# A minibinder against an RNA-binding protein from Pseudomonadota

A glutamate projects from a short helix of this RNA-binding protein from Pseudomonadota, placing a negative charge beside a nonpolar patch of proline, leucine and valine. An 84-residue minibinder is modelled across that patch, the loop after it and a neighbouring helix. All structures here are predictions, and statements about binding come from scoring their interfaces, not from measurement.

Target sequence: MKPFALDPSMTTATGTFYPTGHVFALFANEEAARSAGQALQAQGRDDVAHATPPMILEHVVRTLGNADAPLPSVGAEGVIVRRIAQLASDGAHGLLLRATDSDAPETLRDLLQPLGPLAAFYYRRLVIEELVSAPAGPAR

Starting binder: MSKKSREKRIENFIKILLELYKKGRITKKQGVGLLSFLEEEEIKDLKDLLKKNKKYFRELKEAFGKVSKKLNKYFDEVEKEINQ

Folding the sequences together gives this model.
């Protein structure tokens, strides 16, 4: 796996995290994320990036704007960024993997679900598909 | 999530936030932005942490306490509770 790095193609015009053509999946801890990444690579997914909680938090804040700016966009991408930040604050690790135009959302879900992610988001041009939802968690 | 797990989670978040700030990876304003994602229960958990750990209280207040009146008031309320 390679370290996570955000580039300009991974943000909207307003600066919100939106890595089109990628799946971002959250795992409970480092071991879970590393095991999932190795399994994905063994299945031919060769462009997997690993994000630690500090990396997620640092990069998320860069895409949300700054300071006197309002809270993140109320669109789906902004709501999802807030959820990603909440998971990272709880110690979750992220994996970013590329998806091709031939990948159906159902195929990606079947690939990811056995790996045990807390959540997985497939960023498509016009819609974000939530491939895996964490079960309703304990009280927060 | 148990009370002990929530306490550990909020402590880990604050440690990461302070480390990022101290290393110059985020600004004061960006740190306030991350704090703004805390929900009401997490703000209560944060208060409990700060009452138990005066080093975190001092460091967090010095880093972010004057960025907004809302945060300054929050830290003043915590300080009153510590001194009682």
């Amino acid at each position: 796996m390679k370290p996570f790095a955000l580039d300009p193609s991974m943000t909207t015009a307003t600066g919100t995290f939106y890595p089109t053509g990628h799946v971002f999946a959250l795992f409970a801890n480092e071991e879970a994320a590393r095991s999932a990444g190795q399994a994905l690579q063994a299945q031919g997914r060769d462009d997997v990036a690993h994000a630690t909680p500090p990396m997620i938090l640092e990069h998320v804040v860069r895409t949300l704007g700054n300071a006197d700016a309002p809270l993140p966009s109320v669109g789906a991408e902004g709501v999802i960024v807030r959820r990603i930040a909440q998971l990272a604050s709880d110690g979750a690790h992220g994996l970013l993997l590329r998806a091709t135009d031939s990948d159906a959302p159902e195929t990606l879900r079947d690939l990811l679900q056995p790996l045990g992610p807390l959540a997985a988001f497939y960023y498509r041009r016009l819609v974000i598909e939530e491939l895996v939802s964490a079960p309703a968690g304990p009280a927060r | 999530m148990s009370k002990k797990s929530r306490e550990k989670r909020i402590e880990n978040f604050i440690k990461i936030l302070l480390e990022l700030y101290k290393k110059g990876r985020i600004t004061k304003k960006q740190g306030v932005g991350l704090l703004s994602f805390l929900e009401e229960e997490e703000i209560k958990d944060l208060k409990d942490l700060l009452k138990k750990n005066k080093k975190y209280f001092r460091e967090l207040k010095e880093a972010f306490g004057k960025v907004s009146k809302k945060l300054n008031k929050y830290f003043d309320e915590v300080e009153k509770e510590i001194n009682q």

The glutamate is target Glu58. Mutations are always in the binder, and each mutant is compared with the reference, the best design so far, beginning with the starting binder.

## Helix 2 and its flanks

The first mutant combines Phe13→Gln, Phe37→Glu and Glu42→Arg. In the binder, Phe13 on helix 1 rests on target Ser89, Phe37 on helix 2 lies against target Leu64, Pro72, Arg82 and Ala85, and Glu42 on helix 3 grazes target Gln86. The mutant is predicted to bind more weakly, and the reference stands. No reliable complex emerges, though a carboxylate plausibly suits the largely nonpolar surroundings of position 37 poorly.

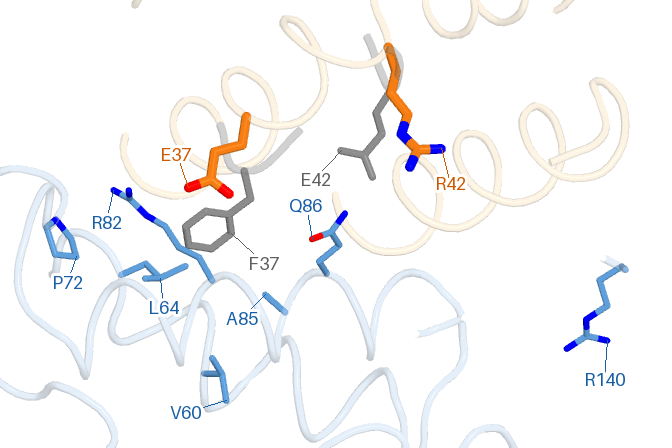
Phe37→Glu and Glu42→Arg, with old side chains in gray, new ones in orange, and target residues including Leu64, Arg82 and Gln86 in blue. Only one of the repeated predictions is pictured each time, with dashes for its possible hydrogen bonds; the discussion ignores those that don't recur across predictions.

Lys29→Ser shortens a helix 2 residue that leans on target Ala67. Predicted binding is weaker. The mutant cannot be placed with confidence, but serine may be too short to reach the target loop.

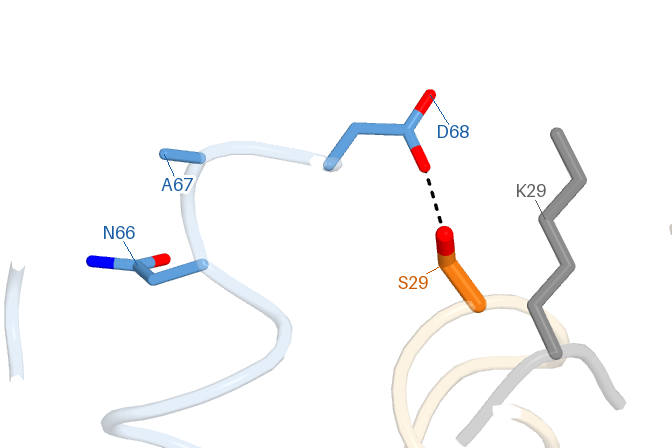
Lys29→Ser beside target Asn66, Ala67 and Asp68.

Lys29→Gln, Gln30→Met and Leu34→Ile change that same lysine and two helix 2 neighbours that cover target Val61. This combination is also expected to bind more weakly. Without a dependable model, the effects cannot be separated.

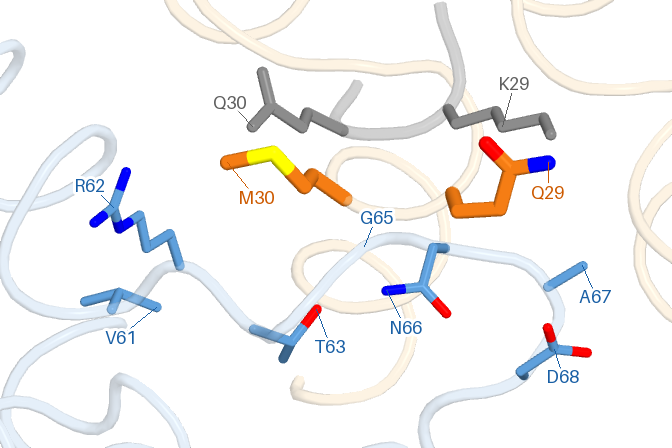
Lys29→Gln and Gln30→Met near target Val61, Asn66 and Ala67.

On helix 1, Arg9→Val replaces a side chain lying against target Asp90, near the like charge of target Arg140. Computed binding weakens. The geometry is uncertain, but having a positive charge near the aspartate may outweigh any repulsion.

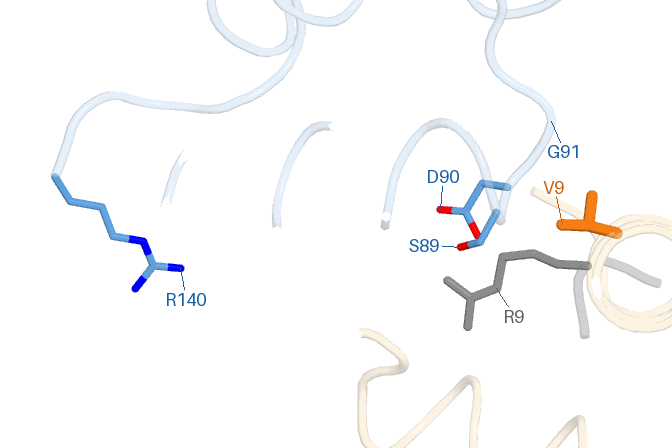
Arg9→Val with target Ser89, Asp90 and Arg140.

Arg25→Lys, Lys29→Glu and Gln30→Glu alter the binder loop's salt bridge to target Glu58 and the helix 2 contacts with target Ala67 and Val61. The prediction is for weaker binding. No clear arrangement results; the added acids might be repelled by target Glu58 and Asp68.

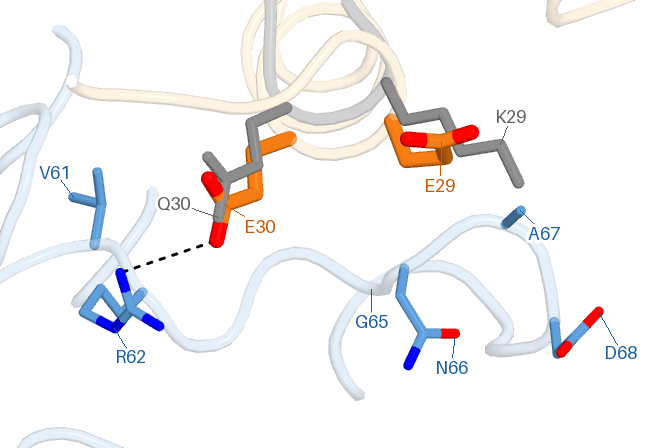
Lys29→Glu and Gln30→Glu near target Val61, Ala67 and Asp68.

## Around the loop between helices 1 and 2

Leu20→Ala trims a helix 1 residue that only brushes target Pro54 and Glu58. The mutant is predicted to bind more weakly. Its placement is unresolved, and such light contacts explain little, so perhaps leucine supports the binder's own fold.

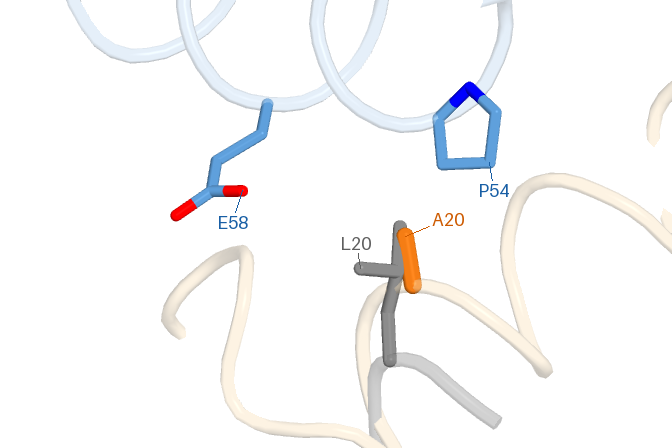
Leu20→Ala opposite target Pro54 and Glu58.

Leu20→Val comes next, together with Leu34→Glu and Phe37→Arg, which replace the residues covering target Val61 and Leu64. Modelled binding is again weaker. There is no trustworthy complex, but charging two hydrophobic contact positions is a likely cost.

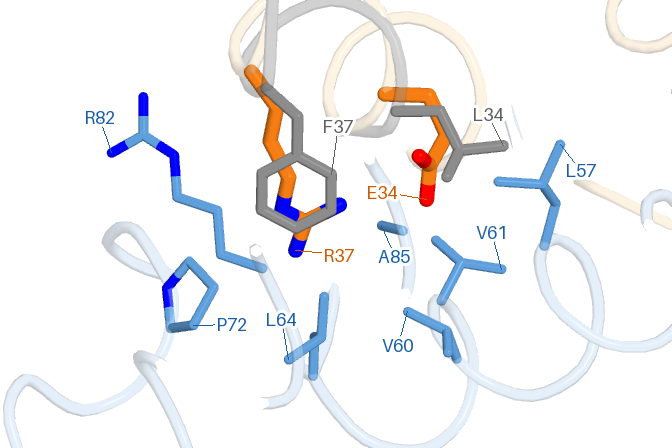
Phe37→Arg and Leu34→Glu, overlaid on the reference pose, near target Val61, Leu64 and Arg82.

Arg25→Tyr changes only the residue that pairs with target Glu58. The calculation has it binding more weakly. Where the ring would sit is unclear, but a neutral tyrosine cannot keep the salt bridge, which probably matters.

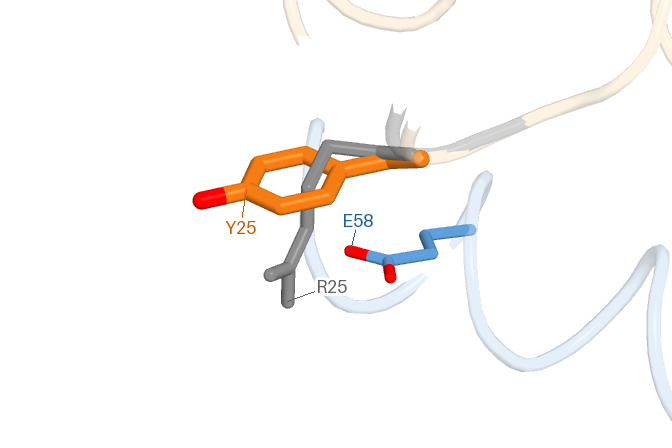
Arg25→Tyr, overlaid on the reference pose, beside target Glu58.

Phe13→Lys, Ile26→Val and Gln30→Arg change the contact with target Ser89, a loop residue that skims target Val61, and the glutamine lying on that valine. Weaker binding is predicted. The model settles on no convincing orientation, leaving the cause open.

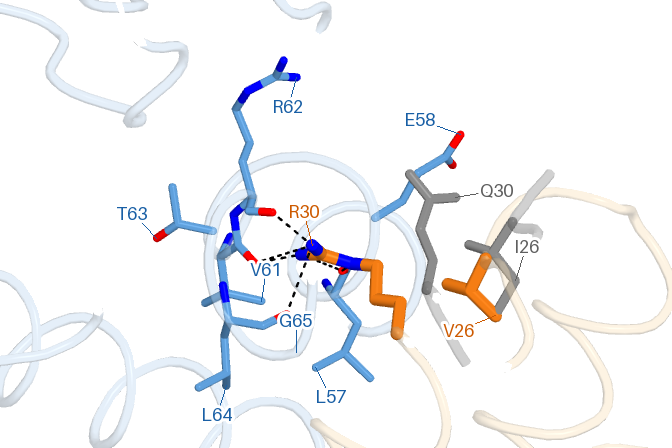
Gln30→Arg and Ile26→Val near target Glu58, Val61 and Arg62.

Gln30→Val alters that glutamine over target Val61 by itself. It too is expected to bind more weakly, so the starting binder remains the reference. New contacts cannot be assigned, but a short, β-branched side chain may lose both reach and helix stability.

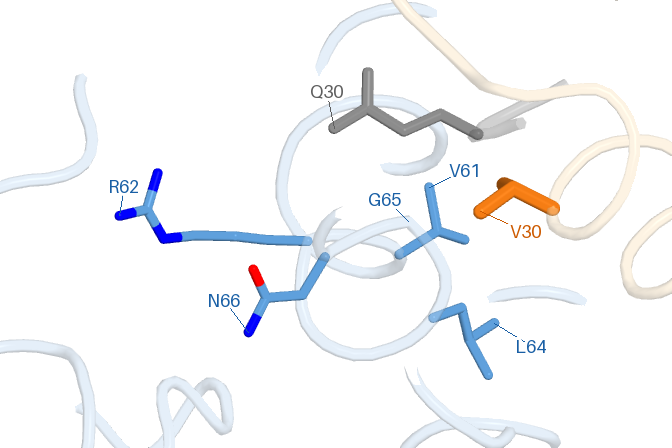
Gln30→Val with target Val61, Leu64 and Asn66.

## Helix 1 and the scaffold behind the interface

Arg9→Thr puts a small polar residue in place of the arginine against target Asp90. Predicted affinity falls. As with valine, the complex is poorly defined, and polarity alone apparently cannot replace arginine's length and charge.

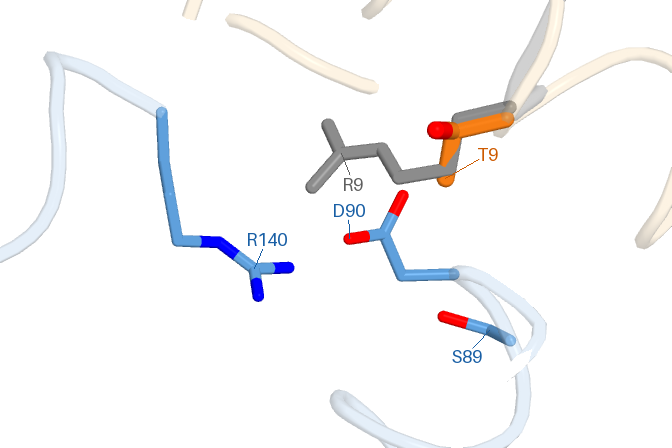
Arg9→Thr, overlaid on the reference pose, near target Ser89, Asp90 and Arg140.

Phe13→Met exchanges the ring on target Ser89 for a flexible nonpolar chain. This mutant is predicted to bind far more tightly and becomes the reference. Met13 still rests on that serine, whose backbone now hydrogen-bonds to binder Asn12. Binder Arg9 gains packing on target Gln86, although it also nears the positive target Arg83, and binder Phe37 leaves target Pro72. Methionine probably lets helix 1 settle in a way the rigid ring does not.

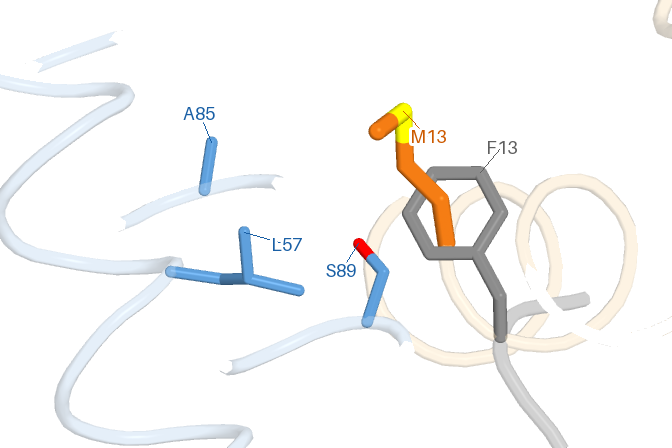
Phe13→Met among target Leu57, Ala85 and Ser89.

Leu60→Ile sits in helix 4, with no persistent contact to the target. Computed binding is weaker, so leucine stays. Isoleucine makes no lasting contact either, but binder Gln30 loses a hydrogen bond to target Asn66 and binder Leu34 leaves target Leu64, while binder Ile26 meets target Glu58. A change in internal packing may be reaching the interface.

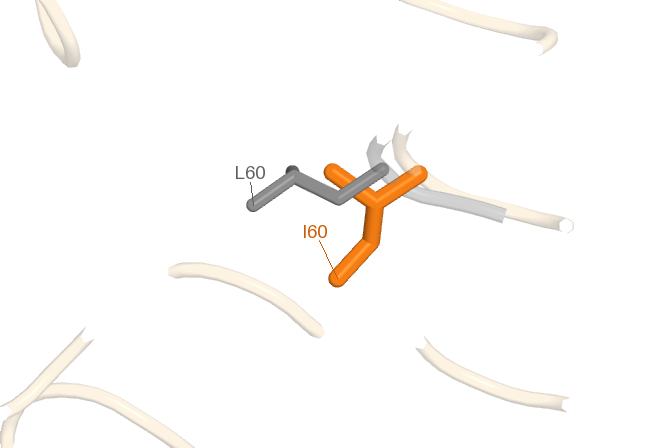
Leu60→Ile, with no target residue near enough to draw.

Arg9→Asn replaces an arginine that now lies along target Gln86 and forms a salt bridge with target Asp90. The mutant is predicted to bind much more weakly and is dropped. Asparagine hydrogen-bonds to that aspartate and to the glutamine's backbone, but carries no charge. Elsewhere, binder Lys29, Gln30 and Phe37 lose polar links to target Asp68, Asn66 and Arg82 respectively, despite new packing by binder Leu20 and Ile26. The arginine may help seat the whole binder.

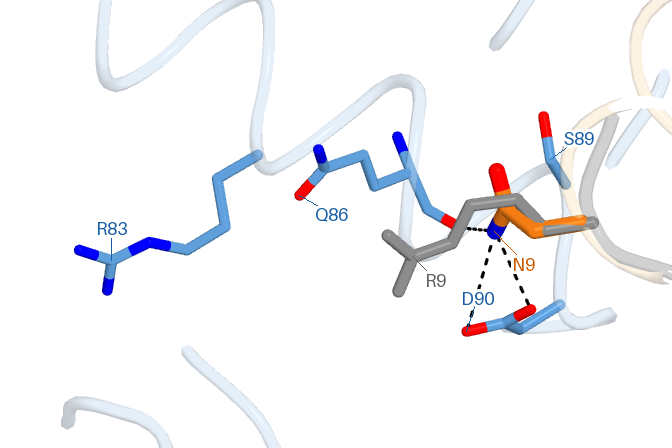
Arg9→Asn with target Arg83, Gln86, Ser89 and Asp90.

## The face shared by helices 1 and 2

Val32→Ala, Leu34→Ile and Phe37→Met all fall in helix 2. Val32 has no regular target partner, Leu34 covers target Val61 and Leu64, and Phe37 now touches target Leu64, Ser73, Gly78, Val81 and Arg82. The trio is predicted to bind more tightly and is carried forward as the reference.

The binder shifts. Its Ala32 grazes target Ala67, Ile34 stays on target Val61, and Met37 lies among target Val61, Leu71, Val81 and Arg82, keeping a backbone hydrogen bond to the last. Binder Gln30 and Ser36 gain hydrogen bonds to the backbones of target Glu58 and Ala67 respectively. Binder Ile26 moves from target Val61 to Glu58, and binder Arg25 parts from target Arg62, losing both a backbone hydrogen bond and a like-charge neighbour. This reseating may explain the gain, but no single mutation can take the credit.

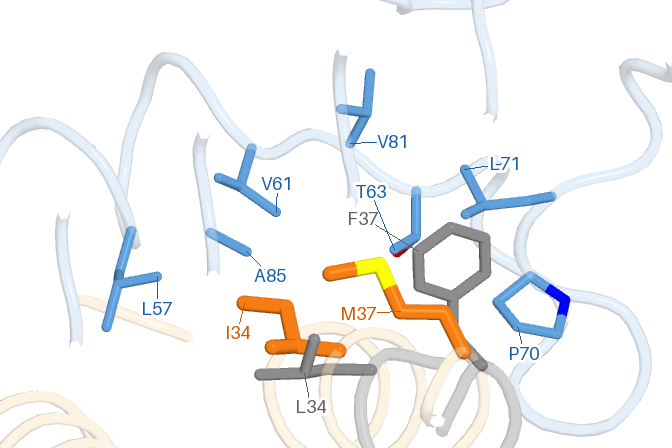
Phe37→Met and Leu34→Ile near target Val61, Leu71 and Val81.

Arg9→His again changes the partner of target Gln86 and Asp90. Predicted binding drops sharply, and arginine is retained. No credible complex is obtained; histidine, shorter and mostly neutral, presumably cannot sustain the salt bridge.

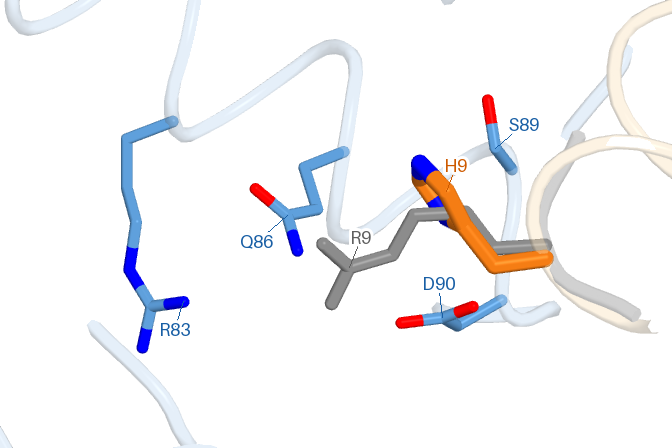
Arg9→His near target Arg83, Gln86 and Asp90.

Leu17→Lys, Leu20→Phe and Glu39→Ile replace a helix 1 leucine brushing target Leu57, another now resting on target Glu58, and a loop glutamate against target Arg82. This mutant is expected to bind far more weakly and is not kept. Its position is undetermined, so a buried charge, crowding by the ring and loss of an acid near the arginine all remain possible causes.

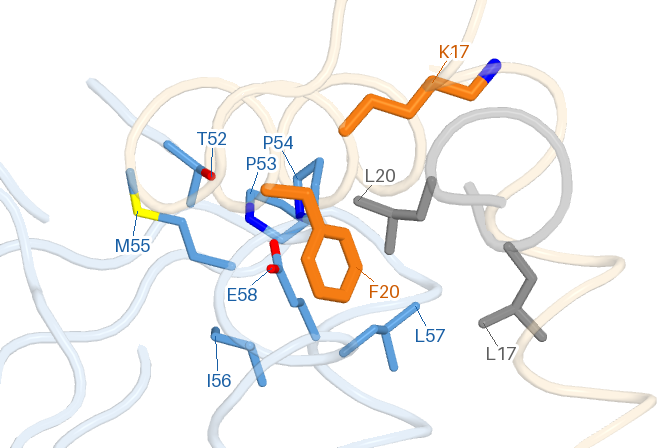
Leu20→Phe and Leu17→Lys, overlaid on the reference pose, near target Pro54, Leu57 and Glu58.

## The whole interface

The best design carries Phe13→Met, Val32→Ala, Leu34→Ile and Phe37→Met. Its interface is confidently modelled, and it is predicted to bind far more tightly than the starting binder.

Final binder: MSKKSREKRIENMIKILLELYKKGRITKKQGAGILSMLEEEEIKDLKDLLKKNKKYFRELKEAFGKVSKKLNKYFDEVEKEINQ

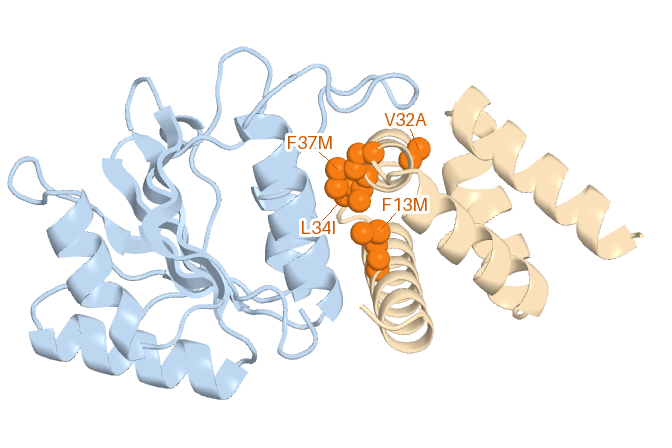
The final complex, with the target in pale blue, the binder in pale orange and side chains that differ from the start as orange spheres.

The predictions favor a long, positive side chain at binder position 9, facing target Asp90: arginine outperforms valine, threonine, asparagine and histidine. They also favor binder Arg25 against target Glu58, with binder Leu20 and Ile26 alongside and binder Gln30 bonding to the target backbone.

Between these salt bridges, the models prefer adaptable nonpolar side chains. Methionine at binder position 13, over target Ser89, is the clearest case, while binder Ile34 and Met37 around target Val61 are supported only as a set with Ala32. At the rim, binder Glu39 and Glu42 meet target Arg82 and Gln86, and binder Ser68 and the backbone just after it hydrogen-bond to target Asp68.

The predictions argue against shortening binder Leu20, Lys29 or Gln30 and, less directly, against charges at positions 13, 34 and 37. Even a conservative change away from the interface, such as Leu60→Ile, can cost predicted affinity.